# Fitting a minibinder to a strand edge and a greasy helix

An exposed strand edge and a greasy helix ask different things of a binding partner. One offers backbone hydrogen bonds that need precise alignment, while the other offers nonpolar surface that needs side chains of matching shape. Here a 69-residue minibinder faces both, on an HTH luxR-type domain-containing protein from Alphaproteobacteria. All structures are computed, and every binding outcome is a prediction drawn from those models, not a measurement.

Target: MLGFPYHALVQHADLARPPRHLVFLQNYPACWVETFARQGLHRHDPVQLLASRRPGSFAWRDMPRLLQLTAANRQVMNDALRAGLGEGFTVPLHVPGVRSASCSFAVHPGEPLPVDSLLAAEILAHGIFSALFDILLAPRRRAIAHLAPRELECIRLMAQGKTDWEIGTILGLAEETVKTYLKSARERFGVARRTQLALAAVSHGHVSLDELVTWQ

Starting binder: GKSLNDVFKRYSVKFTIPDGTELELSLYENPDYDLTEEEIKELLEEAKDKLQSEDFMSRLFALAFGVPQ

Structure prediction before any mutation:
């Protein structure tokens, strides 16, 4: 497909804190997949590391310019090369509050990266991931279909550290009304604590961390 | 360290999409969480059906390559 014999759309795993499920769509050599899993190479994989920290796609040959590679990172790439994965191109796949994912495309050792296909590879990766996310990931993460505008305003101020009294003063609401809105929101997300509500709101894309952090 | 098989049970389906490419979609499920095997297989089948949809895949390929249907 696209002049790439190999592809791997994977969610990145931290086995110390395992999620409910992980999705893989790949045709990498079976011996490499087995070695990667058996030796825990995800801990040192510079592709997954870089993809988890930036929005832009990258060719694997450019990774030394994008992060300082450790010896362990270089060994993972050398092992991949020996298993038959040559040059590659990786599309990071990010959804707020979702474990990082990426889609990689690779050629055989010694073959040039098909540069005329890179834009198409990005579009396919995002389109396929979006479809898989809607079916496999999004329904399992939704606790509430929506938040009322006043509930969202209360949550934003609460996450910024305002008390219920302060929120009421800012929004022109009684303190008891603020308490009711925040209680209703906690019930909809299935959480008991204010900090959990703030994290849930970030995870579902209702607020961003930039909105919650004051850089003074 | 732990491997994926130490933490998860693997479910997979192999299929061909409209351009002839063969894919293997795997879902590794944490056995500490409550989905039945039936529910997991239904999710995999739904995802397979989506990626086998000529309507979906033809539109996605047209967007990616800029070619008409």
């Amino acid at each position: 497909m696209l002049g790439f014999p190999y592809h791997a759309l994977v969610q990145h795993a931290d086995l110390a804190r395992p999620p409910r499920h992980l999705v893989f769509l790949q045709n990498y050599p079976a011996c490499w997949v087995e070695t990667f899993a058996r030796q825990g190479l995800h801990r040192h994989d510079p592709v997954q590391l870089l993809a988890s920290r930036r929005p832009g796609s990258f060719a694997w040959r450019d990774m030394p310019r994008l992060l300082q590679l450790t010896a362990a990172n270089r060994q993972v790439m050398n092992d991949a090369l020996r298993a038959g994965l040559g040059e590659g191109f990786t599309v990071p796949l990010h959804v707020p509050g979702v474990r990082s994912a990426s889609c990689s495309f690779a050629v055989h050792p010694g073959e040039p990266l098909p540069v005329d296909s890179l834009l198409a590879a990005e579009i396919l990766a995002h389109g396929i991931f979006s479809a898989l996310f809607d079916i496999l990931l999004a329904p399992r993460r939704r606790a509430i279909a929506h938040l009322a505008p006043r509930e969202l305003e209360c949550i934003r101020l609460m996450a910024q550290g305002k008390t219920d009294w302060e929120i009421g003063t800012i929004l022109g609401l009684a303190e008891e009304t603020v308490k009711t809105y925040l209680k209703s929101a906690r019930e909809r997300f299935g959480v008991a604590r204010r900090t959990q509500l703030a994290l849930a709101a970030v995870s579902h894309g209702h607020v961003s961390l930039d909105e919650l952090v004051t850089w003074q | 360290g732990k491997s994926l098989n130490d933490v998860f049970k693997r479910y997979s389906v192999k299929f061909t999409i409209p351009d002839g490419t063969e894919l293997e979609l795997s879902l590794y499920e944490n056995p500490d969480y409550d989905l039945t095997e039936e529910e997991i297989k239904e999710l995999l089948e739904e995802a397979k059906d989506k990626l086998q949809s000529e309507d979906f895949m033809s539109r996605l390929f047209a967007l990616a390559f800029g070619v008409p249907q």

The binder's second strand pairs with the target's strand from Leu22 to Gln26. Its two helices cover the target's helical face from Ala120 to Leu136, and its N-terminal loop lies near target Pro18 and Pro19. Each design mutates the incumbent, the best binder so far, and is compared with it.

## 1. L23V/L27Y/E29Y/F61L

Judged against the incumbent, this variant's predicted hold on the target is neither firmer nor looser. Binder Val23 and Leu61 keep their predecessors' partners, and Tyr27 adds target Val23 to the existing contact with His21. Binder Tyr29 gives up the salt bridge to target Arg140, but binder Asp34 picks it up. Gains and losses may cancel, and the starting design stays.

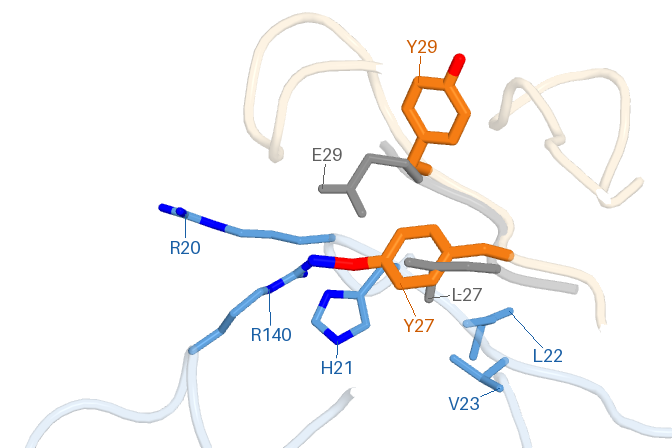
L27Y and E29Y near target Arg20, His21, Val23 and Arg140, with old side chains gray, new ones orange and target residues blue. Dashes in these pictures mark polar contacts in a single prediction; only those that persist from model to model count as bonds in the text.

## 2. Y28V/N30Y/L60Y/F65Y

What is modeled here is Y28V/N30Y/L60Y/F65Y, and it appears to impair binding. Binder Val28 preserves the strand pairing, but Tyr30 loses the hydrogen bonds Asn30 made to the target backbone at Pro19 and Arg20. On the binder's second helix, Tyr60 trades target Leu124 for Ile123, and Tyr65 hydrogen-bonds to target Met1 and Leu2. Those new bonds seem not to repay the losses, which include several contacts from the binder's N-terminal loop.

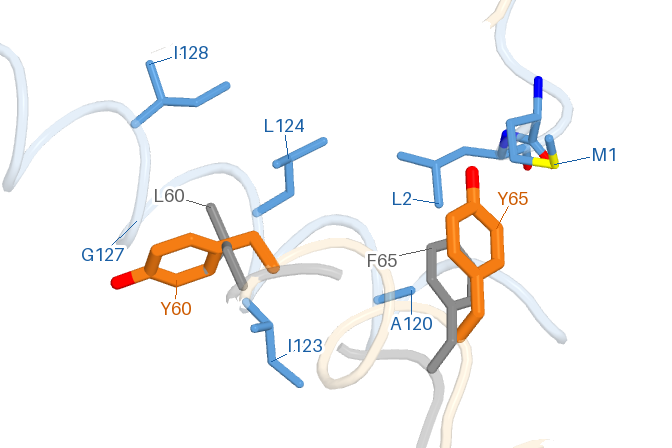
F65Y and L60Y with target Met1, Leu2, Ile123, Leu124 and Gly127.

## 3. D19E/E24S/L27Y/F61L

This combination is predicted to be neutral for binding. Binder Tyr27 now reaches target Val23 and Leu136 and hydrogen-bonds to Arg140, while Glu19, in a binder loop, settles against target Met1. Binder Ser24 keeps the bond to target Gln26, which needs only the backbone, and Leu61 still meets target Leu124. The added contacts bring no clear gain, so nothing is carried forward.

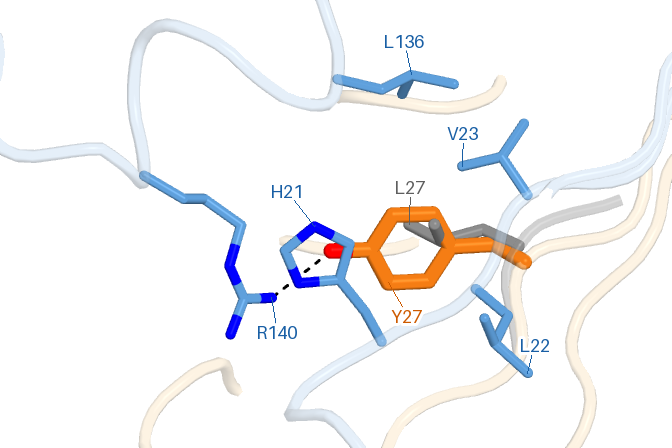
L27Y with target His21, Val23, Leu136 and Arg140.

## 4. F8W/A47D

The predicted hold of F8W/A47D is far looser than the incumbent's, and the binder shifts position. The larger Trp8 in the binder's loop keeps target Leu22 but exchanges Pro19 for Ala13. Asp47, on the binder's first helix, takes over the salt bridge to target Arg140 but puts a charge against nonpolar Leu136. Either the bulk or the charge could be responsible.

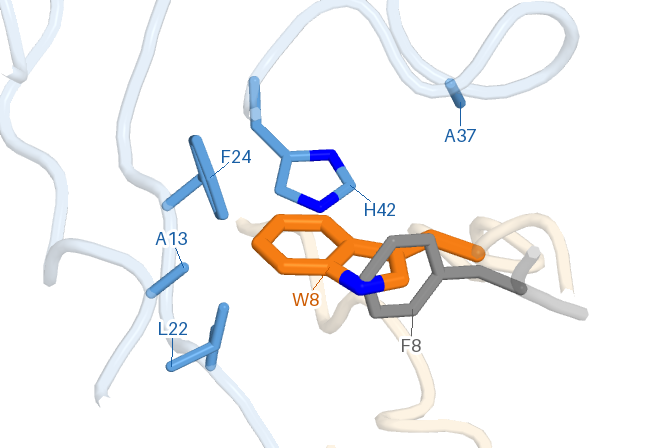
F8W, with the old binder laid onto the new pose, near target Ala13, Leu22 and Phe24.

## 5. L43T/K50L

In the model, L43T/K50L appears to leave binding unaffected. On the binder's first helix, Thr43 sits against target Ile135 and Leu136, which Leu43 only grazed. Binder Leu50 meets target Ala131 and Ile135 just as Lys50 did, perhaps because lysine's hydrocarbon stem already supplies the nonpolar surface needed. The incumbent stays.

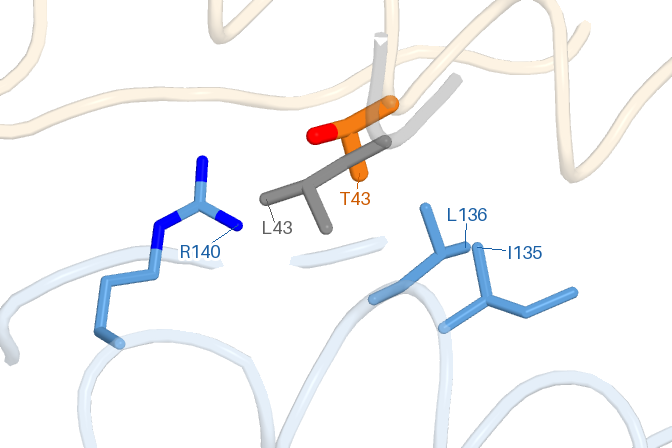
L43T beside target Ile135, Leu136 and Arg140.

## 6. G1H/L27Q/D32N/F65L

These mutations are predicted to be strongly unfavorable. Binder Gln27 hydrogen-bonds to target His21, but brings a polar amide into a largely nonpolar neighborhood. Binder Leu65 loses Phe65's contact with target Leu2 and only skims Ala120, while binder His1 and Asn32 find no lasting partner. The binder's N-terminal loop also loses contacts with target Pro18, Pro19 and Phe24, so no single cause stands out.

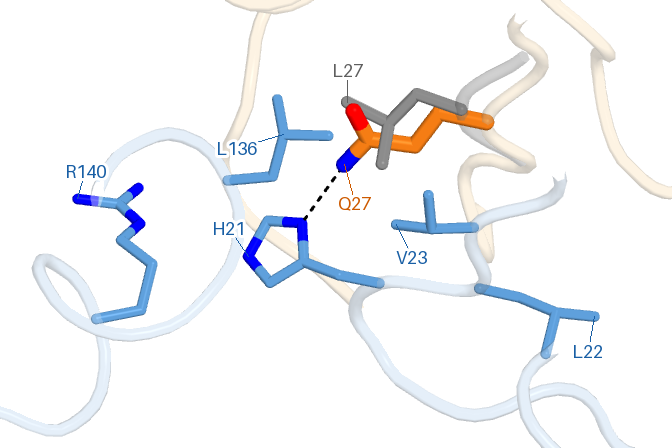
L27Q with target His21, Val23, Leu136 and Arg140.

## 7. E29L/L43A/L60A/F61K

This variant's modeled grip is much looser. Binder Leu29 swaps the salt bridge with target Arg140 for contact with His21, and Ala43 stays at the margin. On the binder's second helix, Ala60 hardly reaches target Leu124, Lys61 leaves it altogether, and Ala64 loses it too. Uncovering that leucine is a plausible cost, since a short methyl and a charged lysine are poor replacements for large nonpolar groups.

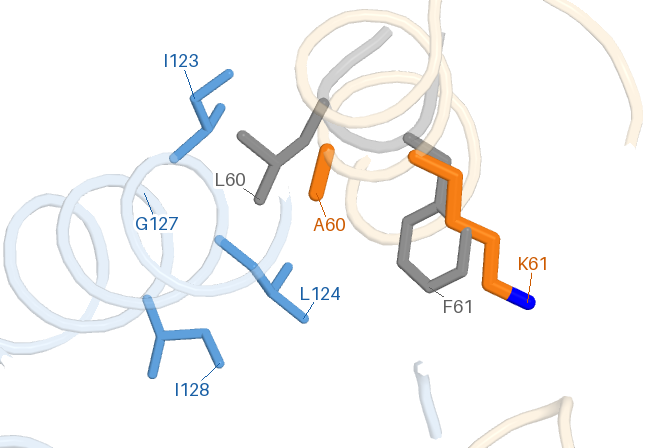
L60A and F61K facing target Ile123, Leu124, Gly127 and Ile128.

## 8. S3F/A64W

Modeling suggests that S3F/A64W impairs binding. Phe3, in the binder's loop, gains contacts with target Arg38, Gln39 and Gly40. Binder Ala64 had nestled among target Ala120, Ile123 and Leu124, whereas Trp64 lies against Leu119 and Ala120, and binder Phe61 loses Leu124 as well. The indole is probably too large for the alanine's niche, though the two mutations are not tested apart.

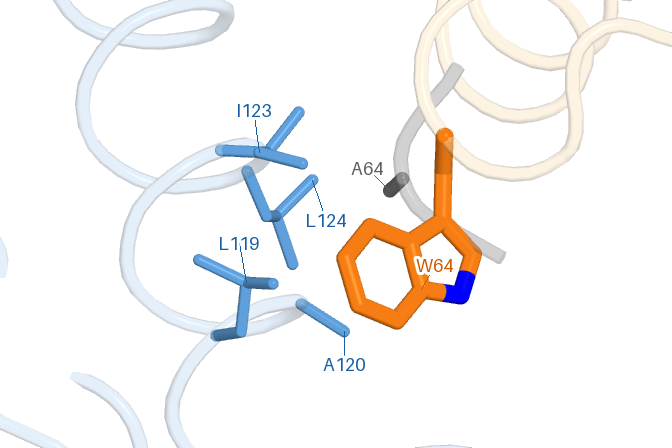
A64W with target Leu119, Ala120, Ile123 and Leu124.

## 9. L4G/E46Q/F56M/A64I

This set is predicted to be very unfavorable, and it yields no reliable pose from which to read new contacts. In the incumbent, binder Leu4 meets target Phe24, Glu46 meets Ile135, and Phe56 meets Ala131. Glycine removes the first of those side chains, and a branched isoleucine may crowd the binder's position 64, but both explanations are guesses.

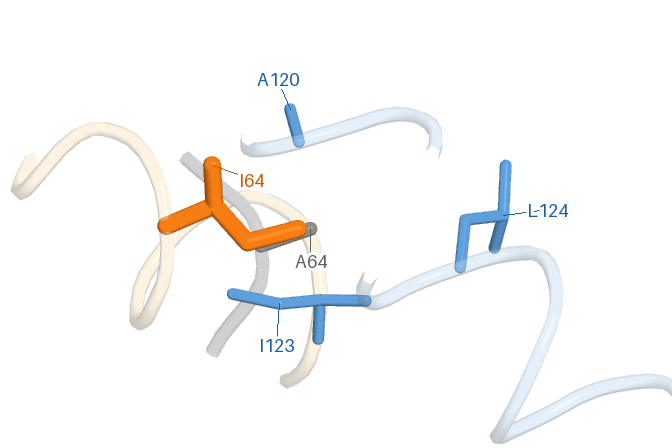
A64I with target Ala120, Ile123 and Leu124.

## 10. K2I/L51A

Against the incumbent, the expected hold of K2I/L51A is far weaker, again without a trustworthy pose. Binder Lys2 had rested on target Leu15, and Leu51, in the binder's first helix, on target Ile128. Trimming that leucine could leave a cavity at the interface or in the binder's own core, though K2I cannot be ruled out.

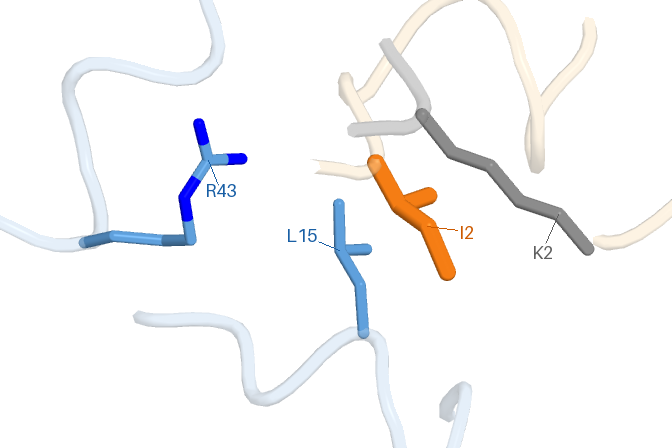
K2I near target Leu15 and Arg43.

## 11. F15V/L27F/Y28F/F65L

This combination appears to enhance modeled binding, and it becomes the incumbent. On the binder's second strand, Phe27 spans target His21, Val23 and Leu136, linking the target's strand to its helix. Binder Phe28 keeps the backbone pairing and lies against target Leu22 as well as Phe24. Binder Val15, like Phe15, has no lasting target contact, Leu65 only brushes target Leu2 and Ala120, and Glu29 loses its bridge to target Arg140.

The broader nonpolar contact is an attractive explanation, but no mutation is isolated. Tyrosine at binder position 27 reached the same residues in design 3 without a net gain, and F65L also appeared in the much poorer design 6.

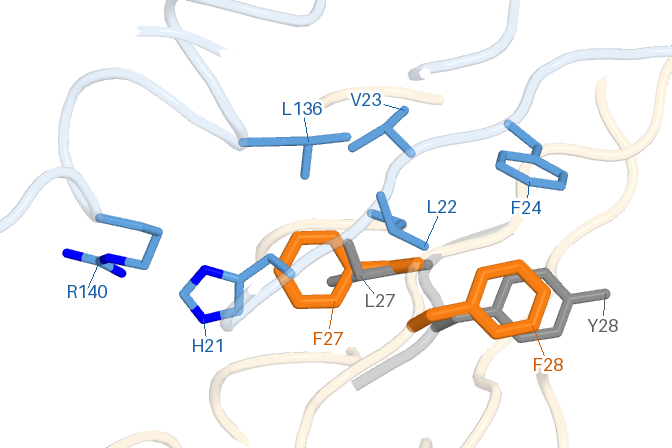
Y28F and L27F with target His21, Leu22, Val23, Phe24 and Leu136.

## 12. I40V/P68S

I40V/P68S is computed to be neutral for binding. Position 40, in the binder's first helix, makes no persistent target contact with either side chain. Ser68, in the binder's tail, gains a hydrogen bond to the backbone of target Ala120. Such a peripheral bond may do little more than replace one to water, and neither mutation is kept.

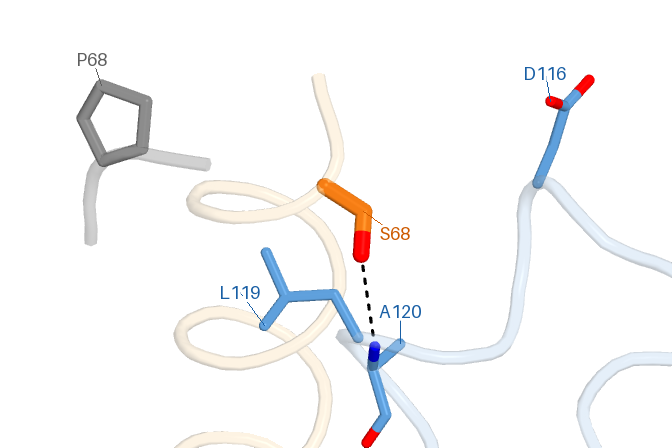
P68S, with the old binder laid onto the new pose, near target Asp116, Leu119 and Ala120.

## 13. F28S/L43V/F61L/A64G

This variant is predicted to hold the target far more loosely. Binder Ser28 still touches target Phe24 but loses both the backbone bond and the side-chain contact with Leu22. Binder Val43 meets target Leu136, while Leu61 and Gly64 lose their hold on the target helix. F61L was tolerated in designs 1 and 3, so suspicion falls more on the lost ring at 28 and the lost methyl at 64, where glycine may also weaken the binder's helix.

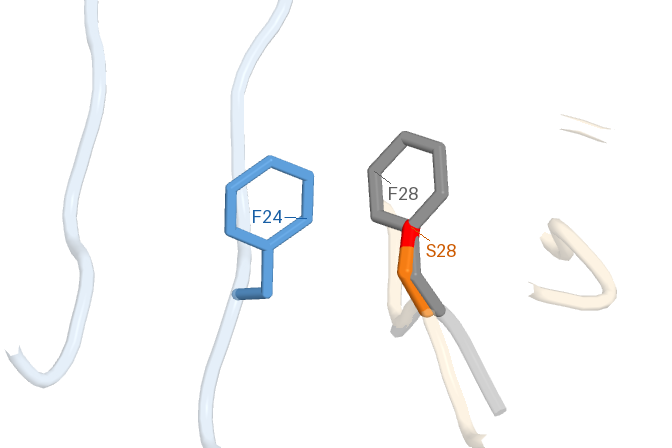
F28S, with the old binder laid onto the new pose, beside target Phe24.

## 14. I17W/L23M/E24L/F27H

The model indicates that these mutations impair binding. Trp17, on the binder's first strand, touches target Ile128 where Ile17 touched Met1, while binder Met23 and Leu24 keep their predecessors' contacts. Binder His27 retains target His21 and hydrogen-bonds to Arg140, but gives up Val23 and Leu136. As with glutamine, a more polar residue here may be a poor trade for nonpolar coverage, although Trp17 could contribute.

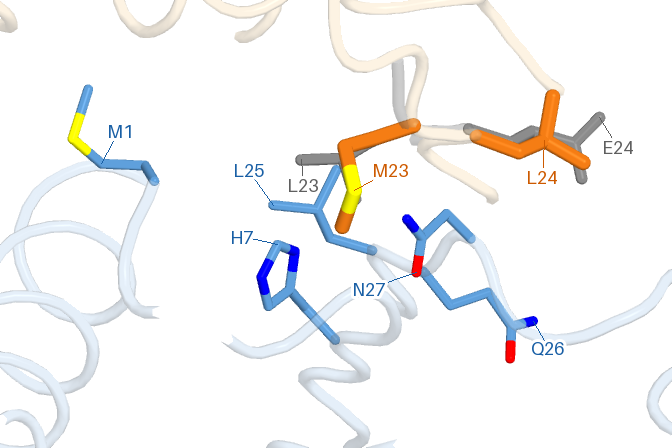
L23M and E24L with target Met1, His7, Leu25, Gln26 and Asn27.

## 15. L43D/P68S

L43D/P68S is neutral for predicted binding. Binder Asp43 turns a glancing contact into a salt bridge with target Arg140, while binder Ser68 has no lasting partner this time. Elsewhere, binder Lys50 loses target Ala131 and Leu51 loses Leu132. The bridge may be offset by these losses or by the cost of pulling charges from water. The incumbent stays.

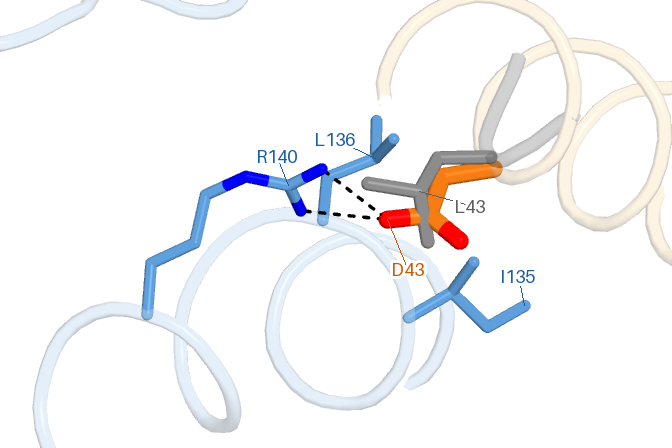
L43D with target Ile135, Leu136 and Arg140.

## 16. N5D/T36D

Compared with the incumbent, N5D/T36D has a firmer predicted hold, and it takes over. Both positions lie in binder loops and make no sustained target contact before or after. The only other difference is that binder Lys50 loses target Ala131, so the contacts do not explain the gain. Long-range electrostatics or steadier loops are possible but untested causes.

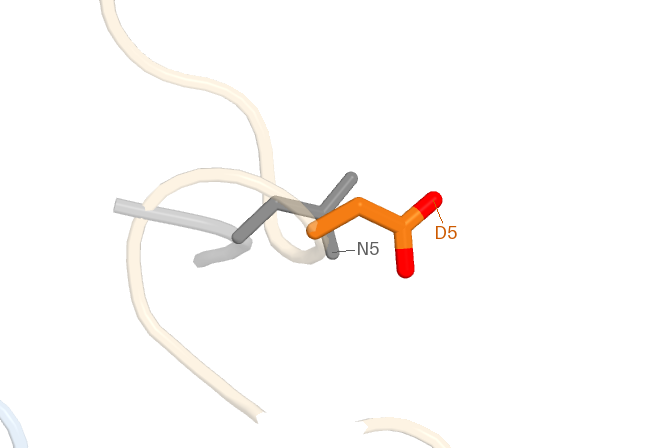
N5D, with no target residue close enough to be drawn.

## 17. I40V/L43D

What is modeled in this case is I40V/L43D, and it appears to leave binding unchanged. Binder Val40 grazes target Arg140 as Ile40 did. Binder Asp43 again forms a salt bridge with that arginine, and again there is no clear benefit, perhaps because water competes well for both charges. Neither mutation is kept.

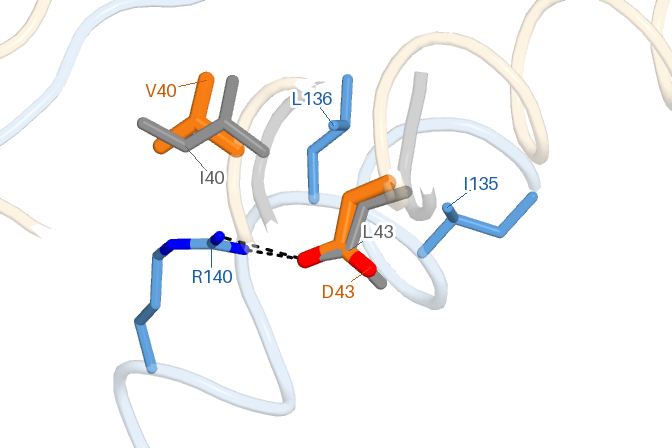
L43D and I40V near target Ile135, Leu136 and Arg140.

## What this target asks of a binder

The best design comes from design 16 and carries N5D/F15V/L27F/Y28F/T36D/F65L. It is predicted to bind far better than the start, with a confidently modeled interface.

Final binder: GKSLDDVFKRYSVKVTIPDGTELELSFFENPDYDLDEEEIKELLEEAKDKLQSEDFMSRLFALALGVPQ

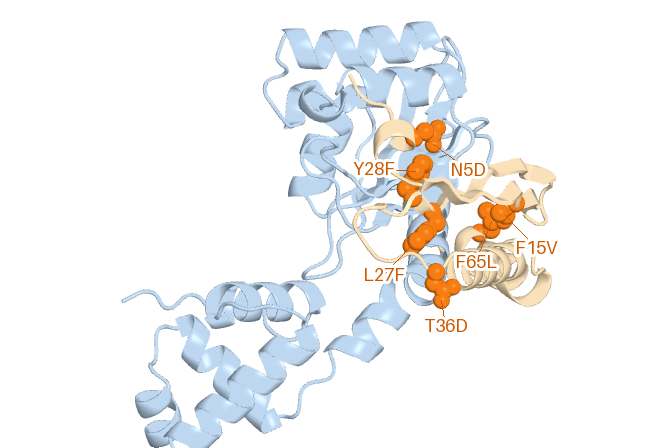
The final complex, with the target pale blue, the binder pale orange and side chains that differ from the start as orange spheres.

The predictions favor a binder strand whose positions 24, 26 and 28 pair with the backbone of target Gln26, Phe24 and Leu22, followed by Asn30 bonding to target Pro19 and Arg20. The side chain at binder position 24 seems flexible, while the best design has nonpolar residues at 23 and 25 and phenylalanines at 27 and 28. Leu4, Val7 and Phe8 in the binder's loop extend this nonpolar cover.

Against the target helix, the models favor sizeable hydrophobic residues at binder positions 51, 56, 60 and 61, and alanines at 47 and 64. The aspartates at binder positions 5 and 36 help as a pair, for reasons unknown.

Although mutations are always tested in groups, the predictions argue against glutamine or histidine at binder position 27, small residues at 28, 51 or 60, charge at 47 or 61, and anything larger or smaller than alanine at 64. Extra salt bridges to target Arg140 bring no clear predicted gain, so keeping the strand paired and the greasy helix covered looks like the better priority.